# Refining a minibinder against a helix-turn-helix regulator

The target was a helix-turn-helix transcriptional regulator from Cyanophyceae.

Target sequence: MQAQDFQPTAIANRDITGIDAWDTCDNRHSTIACPTSEVLDLIAHKWTVQIIYYLHQQRVLRFRQLHRLVAPITQKELTKRLRKLESVGLINRTAYAEVPPRVEYQLTELGLTLVQPLAVLAQWAEDNLDTIKAHQSQNQNID

Starting minibinder: GRKEYILNIRYSKKHRPFAYLFALLYVLEDPDAEIVDITENSIRIEYDEDDAPPPLTVEFDLD

Modelled complex:
Amino acid sequence: MQAQDFQPTAIANRDITGIDAWDTCDNRHSTIACPTSEVLDLIAHKWTVQIIYYLHQQRVLRFRQLHRLVAPITQKELTKRLRKLESVGLINRTAYAEVPPRVEYQLTELGLTLVQPLAVLAQWAEDNLDTIKAHQSQNQNID
Amino acid sequence: GRKEYILNIRYSKKHRPFAYLFALLYVLEDPDAEIVDITENSIRIEYDEDDAPPPLTVEFDLD
Repeated sequence: MQAQDFQPTAIANRDITGIDAWDTCDNRHSTIACPTSEVLDLIAHKWTVQIIYYLHQQRVLRFRQLHRLVAPITQKELTKRLRKLESVGLINRTAYAEVPPRVEYQLTELGLTLVQPLAVLAQWAEDNLDTIKAHQSQNQNID
Repeated sequence: GRKEYILNIRYSKKHRPFAYLFALLYVLEDPDAEIVDITENSIRIEYDEDDAPPPLTVEFDLD
């Protein structure tokens, strides 16, 4: 089926309301960034994936614990990422009134729902990273 | 040549998909980063970095 790029399958249009991203983004009738692009800009970042990974594994972590786990991220970058994730409701930041204050982070219910989509993408990466590596090596040798 | 730093990503088989995703995002975000080795338990990435300390190991196999 080399000449047929049409996707007549029901899977492309079945129950994915608002996530039929291929058609919506191509039509350019959205005056705001398409939802898929906005989500990708938020989560398709190496430190963000790593933060979500550790919060899923450990449930609750303090800033210092995250900073140690997400090495070599800087404190400034970690703060920026955590603030962004909190602002969109993917993590909770809980400050306990102690001296000095103890601050903890955990995934929200919404944040937990992101683990499955990321796992699917991670499987794709595992299946294809050797091919990507091979292409990188070819491009490195091109003057 | 120009790639003076090595990032080692280590993982158990159970956590390989997430380690691979991390590696993919790393090289997509840094055009100077290149995956130079992939084994059953590790990925090695070379990259250029001014003034940053050498990266250590990133692990996806918490006990």

All structures and outcomes below are computed predictions, untested by experiment.

## Round 1: F18W

The F18W variant was predicted to bind the target better than the starting design, and became the current lead. In the binder's helix, Phe18 had touched target Val49, Tyr53, Leu118, Ala119 and Ala122. Tryptophan kept all but Ala122, while binder Leu24 gained target Leu129. The larger ring probably suited this broad hydrophobic patch.

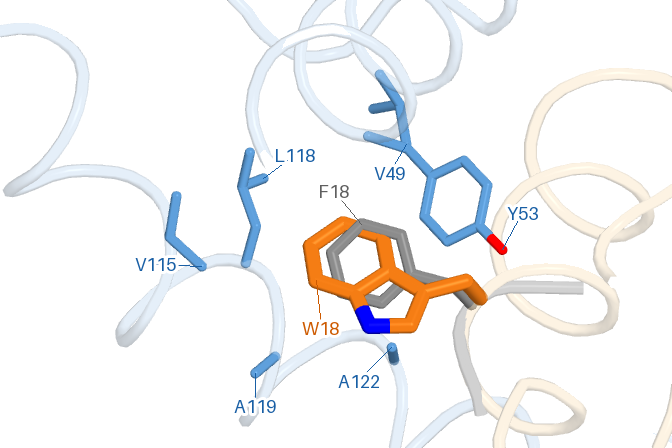
F18W beside target Val49, Tyr53 and Leu118, with the old side chain gray, the new one orange and target residues blue. In every panel, a dashed line is a polar contact in that particular model; the description keeps to bonds found in a majority of the models.

## Round 2: E34V

Within the binder, E34V left predicted affinity about the same and was not kept. Valine, on the second strand, preserved contact with target Gln136 but lost the glutamate's hydrogen bond to Gln140, suggesting that this bond mattered little.

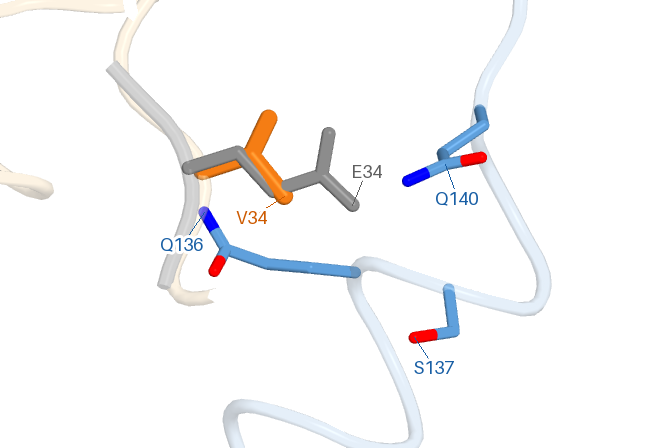
E34V near target Gln136 and Gln140.

## Round 3: P17W, Y20I, L21Y and E34L

What these substitutions did, basically, was reduce predicted binding sharply. Binder Pro17, Tyr20 and Leu21 had lain along the target helix bearing Ala122 and Glu126, with binder Glu34 farther along. The variant could not be placed reliably, so crowding by the new aromatic rings remained only a plausible guess.

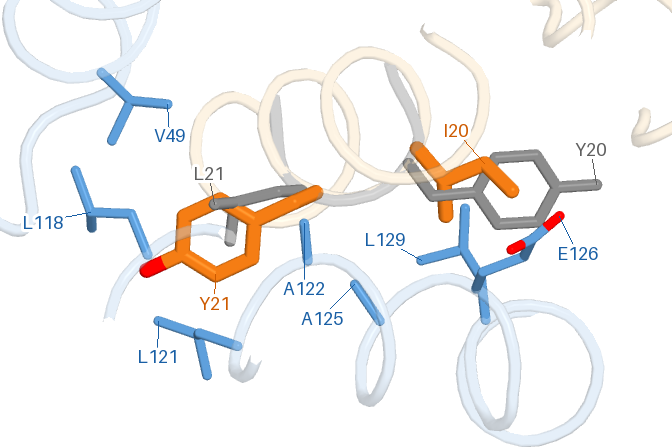
L21Y and Y20I overlaid on the lead's pose, near target Val49, Ala122 and Leu129.

## Round 4: F22Y

The F22Y variant was modelled as about as good a binder as the current lead, which stayed in place. This helix position kept target Lys46 and Gln50 but lost Trp47. The added hydroxyl formed no hydrogen bond to the target and seemed simply tolerated.

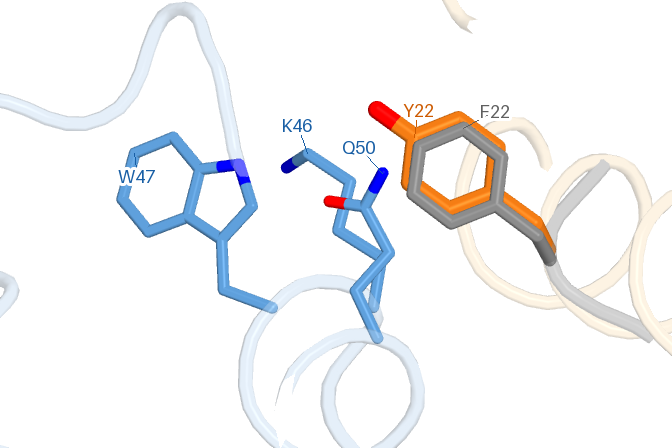
F22Y beside target Lys46, Trp47 and Gln50.

## Round 5: L25V, I35V, E59D and L62K

Together, these changes decreased the binder's predicted affinity. The shorter valines reached less of the target: Val25 lost Ala44 and Val49, and Val35 lost Leu129. Near the binder's C-terminus, Asp59 lost a backbone hydrogen bond to target Tyr54, and Lys62 gave up the leucine's packing there. Reduced hydrophobic contact was a likely cause, though no substitution was isolated.

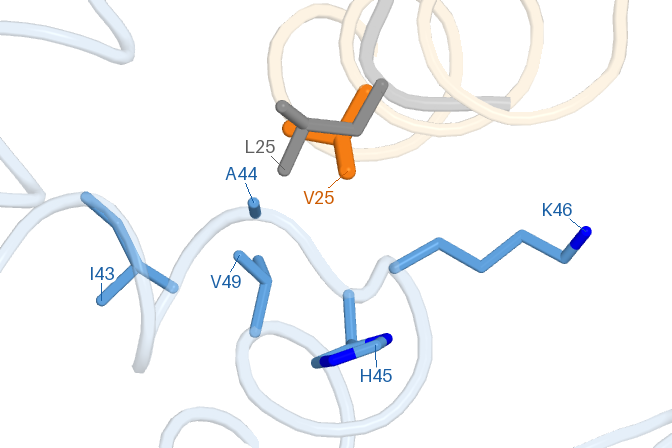
L25V near target Ala44, Lys46 and Val49.

## Round 6: L24F

L24F essentially left predicted binding as it was, and leucine stayed. The ring retained target Trp124 and Ile132, while contact with target Leu129 passed to binder Ile43. Extra bulk at this helix position apparently just redistributed the packing.

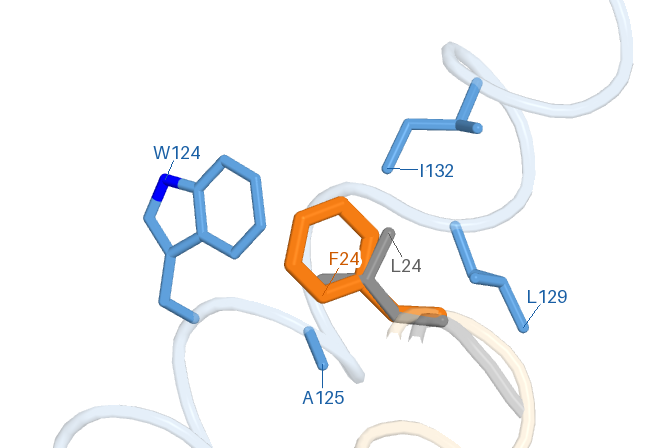
L24F near target Trp124, Leu129 and Ile132.

## Round 7: L21K

The L21K variant was predicted to be a far worse binder than the current lead. Binder Leu21 had nestled among target Val49, Leu121 and Ala122, whereas the lysine variant yielded no dependable bound structure. Burying a charge among these nonpolar side chains was probably too costly.

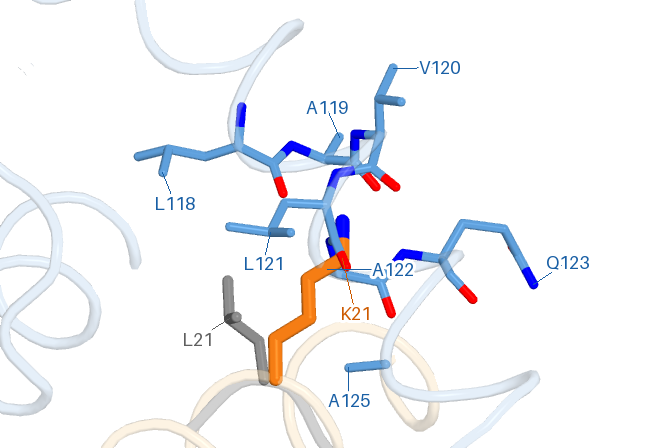
L21K overlaid on the lead's pose, near target Leu118, Leu121 and Ala122.

## Round 8: Y20S and F22Y

Within the binder's helix, this pair increased predicted affinity, and both joined the current lead. Ser20 kept target Ala125 and Glu126 but released Leu129, which now met binder Ile43 and no longer Leu24. Binder Tyr22 touched target Lys46 and Gln50. Since F22Y alone had been neutral, the gain probably required serine, whose small size may have let the helices settle together.

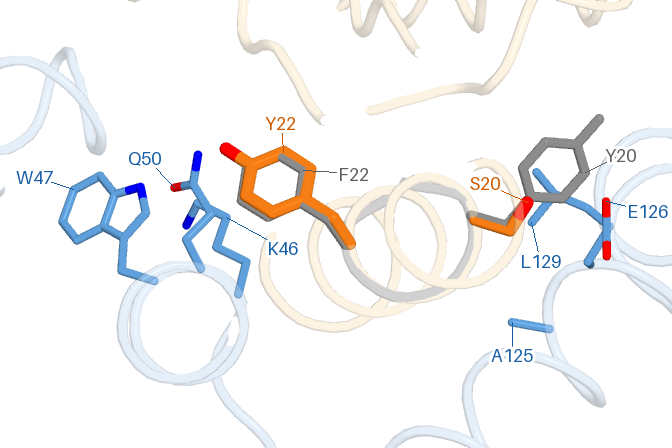
Y20S and F22Y with target Ala125, Glu126, Lys46 and Gln50.

## Round 9: E34V and I35V

These strand substitutions did little to predicted binding and were not retained. Binder Val34 still touched target Gln136, while Val35 kept its backbone hydrogen bond to that residue but lost target Leu129. Binder Ala23 picked up Leu129, perhaps compensating. This made I35V a less likely cause of the decline in round 5.

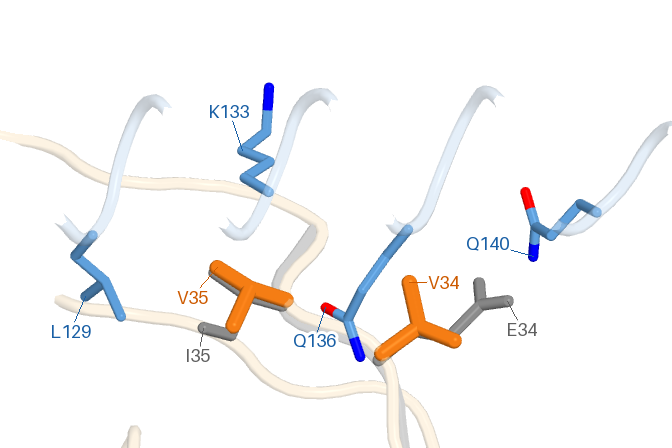
E34V and I35V near target Leu129, Lys133 and Gln136.

## Round 10: Y11F, H15N, D37E and E46R

This variant was computed to be a better binder than the current lead and replaced it. In a binder loop, Asn15 reproduced the histidine's packing and hydrogen bond with target Tyr53. Binder strand positions 11 and 46 made no lasting target contact before or after, and position 37 still only grazed target Lys133. Binder Ala23 gained target Leu129, but that had also happened in the neutral round 9, so the contacts did not explain the improvement.

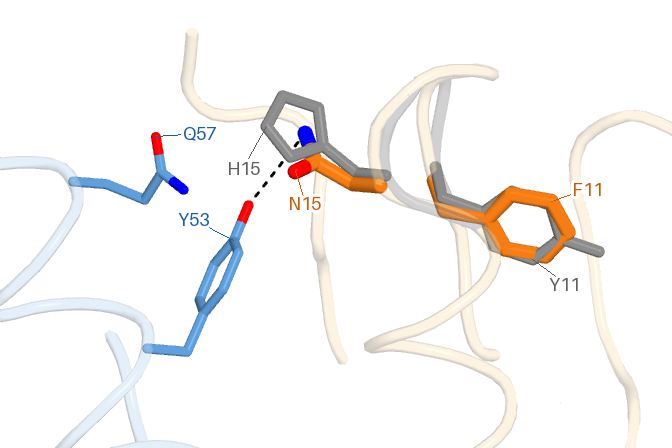
H15N and Y11F with target Tyr53 and Gln57.

## Round 11: E29L and A33L

These changes greatly decreased the binder's modelled affinity. Binder Glu29 had held target Lys46 through both a salt bridge and a hydrogen bond to its backbone. Leucine packed nearby but could supply neither, a likely reason for the drop. In the following binder loop, Leu33 preserved the backbone hydrogen bond to target Gln136.

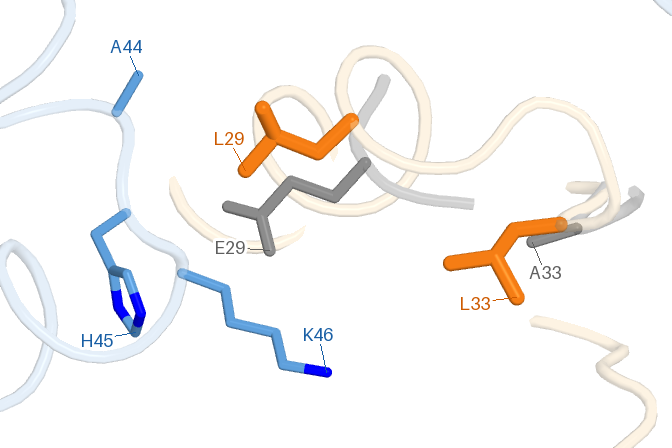
E29L and A33L, with target Ala44, His45 and Lys46.

## Round 12: P17A, E29M, E34V and I35V

The net effect of this set was to reduce predicted binding. Binder Ala17 kept the proline's contacts, and the valine pair had been tolerated earlier. Suspicion therefore fell on Met29, which lost the polar links to target Lys46. Binder Tyr22 and Leu25 also lost touch with that lysine.

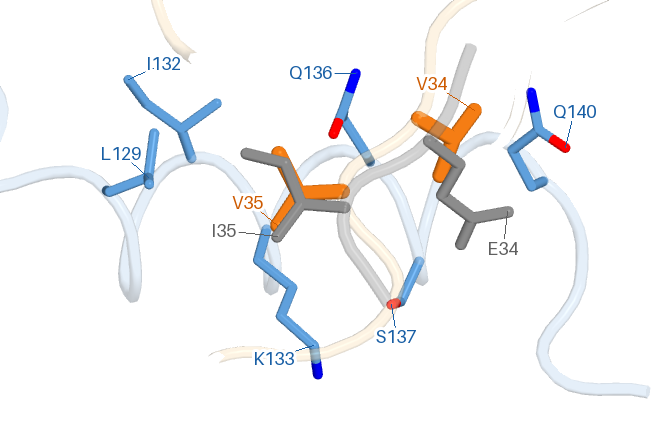
I35V and E34V beside target Lys133, Gln136 and Gln140.

## Round 13: E34V and T57V

This variant was expected to bind about as well as the current lead and was set aside. Binder Val34 maintained contact with target Gln136, and position 57, on the fourth strand, had no persistent target partner as either residue.

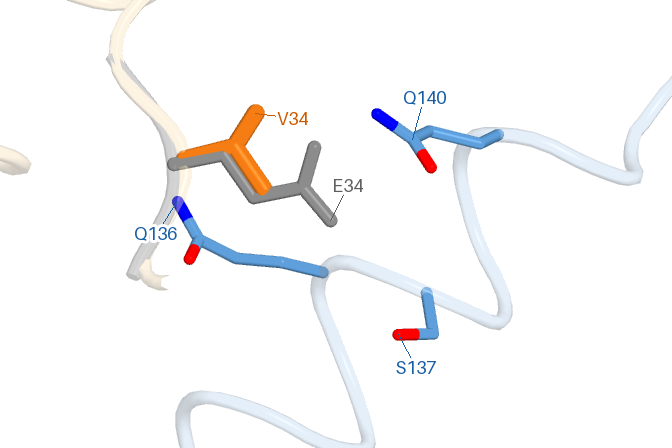
E34V with target Gln136, Ser137 and Gln140.

## Round 14: W18F, S20Y, L56I and D61P

These substitutions lowered predicted affinity steeply. Binder Ile56 and Pro61 gained target Pro72 and Tyr54 respectively, but binder Leu62 lost Tyr54. Phe18 lacked the tryptophan's contact with target Val49, and Tyr20 took over target Leu129 from binder Ala23 and Ile43. Reversing earlier gains plausibly contributed, as might proline's restriction of the loop backbone.

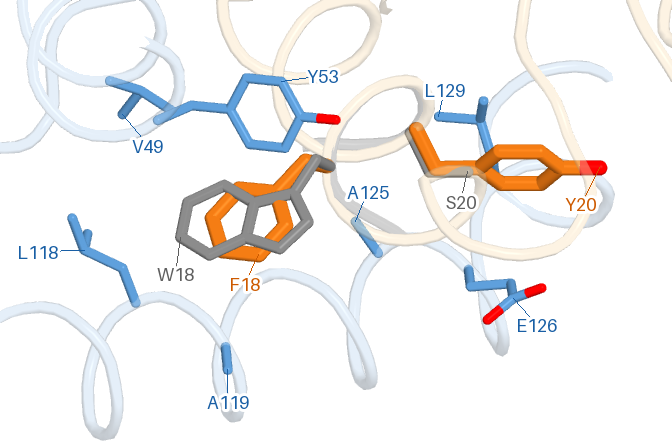
W18F and S20Y near target Val49, Tyr53 and Leu129.

## Round 15: I38Y and F60N

What this pair did was weaken predicted binding greatly. Binder Phe60 had rested against target Gln50 and Tyr53, whereas asparagine found no stable contact, and neighbouring Glu59 lost its backbone hydrogen bond to target Tyr54. Binder Tyr38 gained a hydrogen bond to the backbone of target Glu126 but lost Lys133. Removing the Phe60 ring seemed the likelier cause, though neither substitution was tried alone.

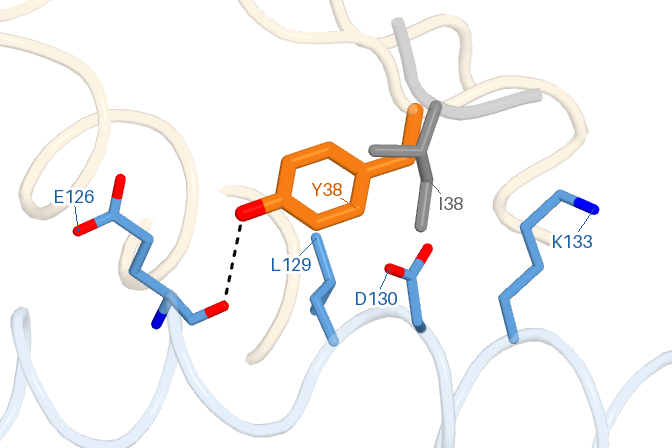
I38Y near target Glu126, Leu129, Asp130 and Lys133.

## Round 16: A23Y, E29I, V36W and E59L

This variant was predicted to be a much poorer binder than the current lead. Binder Tyr23, Tyr26 and Leu59 all formed new hydrogen bonds to the target, and Trp36, like valine, merely brushed target Lys133. However, Ile29 lost the glutamate's hold on target His45 and Lys46, and binder Tyr22 lost its packing too. The new bonds apparently could not offset the disruption around Lys46.

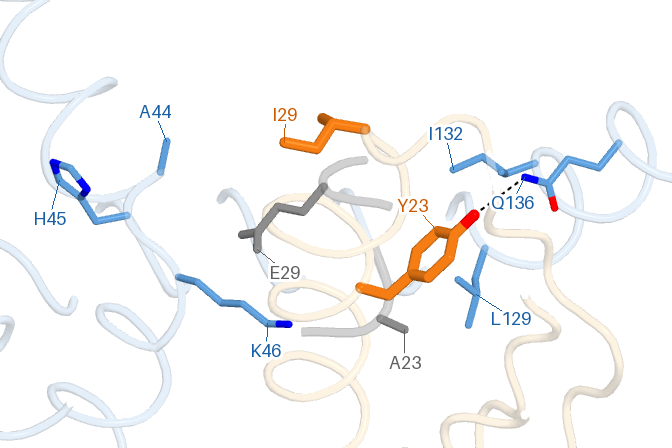
A23Y and E29I with target His45, Lys46, Leu129 and Gln136.

## The final design

The round 10 lead was best overall, with far better predicted binding than the start and a confidently modelled interface. It carried Y11F, H15N, F18W, Y20S, F22Y, D37E and E46R.

Final sequence: GRKEYILNIRFSKKNRPWASLYALLYVLEDPDAEIVEITENSIRIRYDEDDAPPPLTVEFDLD

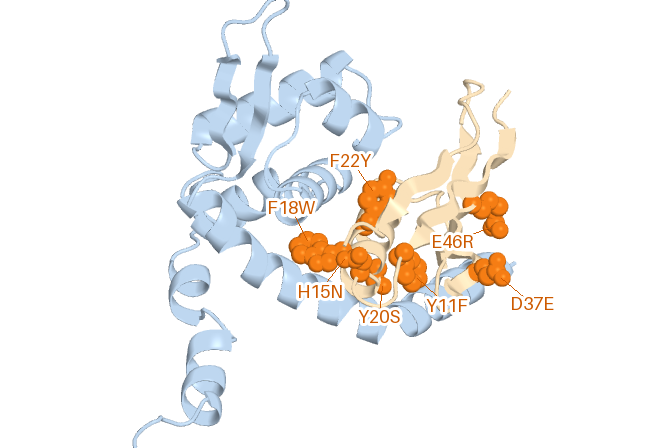
The final complex, with the target pale blue, the binder pale orange and substituted side chains as orange spheres.

## What this target wants from a binder

The predictions favored a hydrophobic face on the binder's helix: tryptophan at 18 and leucines at 21 and 25 around target Val49, with leucine or phenylalanine at 24. They preferred a small serine at 20 and accepted phenylalanine or tyrosine at 22. The best designs kept binder Glu29 paired with target Lys46, Phe60 against target Tyr53, and backbone hydrogen bonds to target Tyr54 and Gln136. Binder positions 34 and 35 tolerated valine without benefit.

The predictions argued against lysine at binder position 21 and against nonpolar replacements for Glu29, all of which appeared in poorer variants, though never alone. More tentatively, they disfavored bulky aromatics at 17 and 21, a shorter side chain at 25 and a small polar one at 60.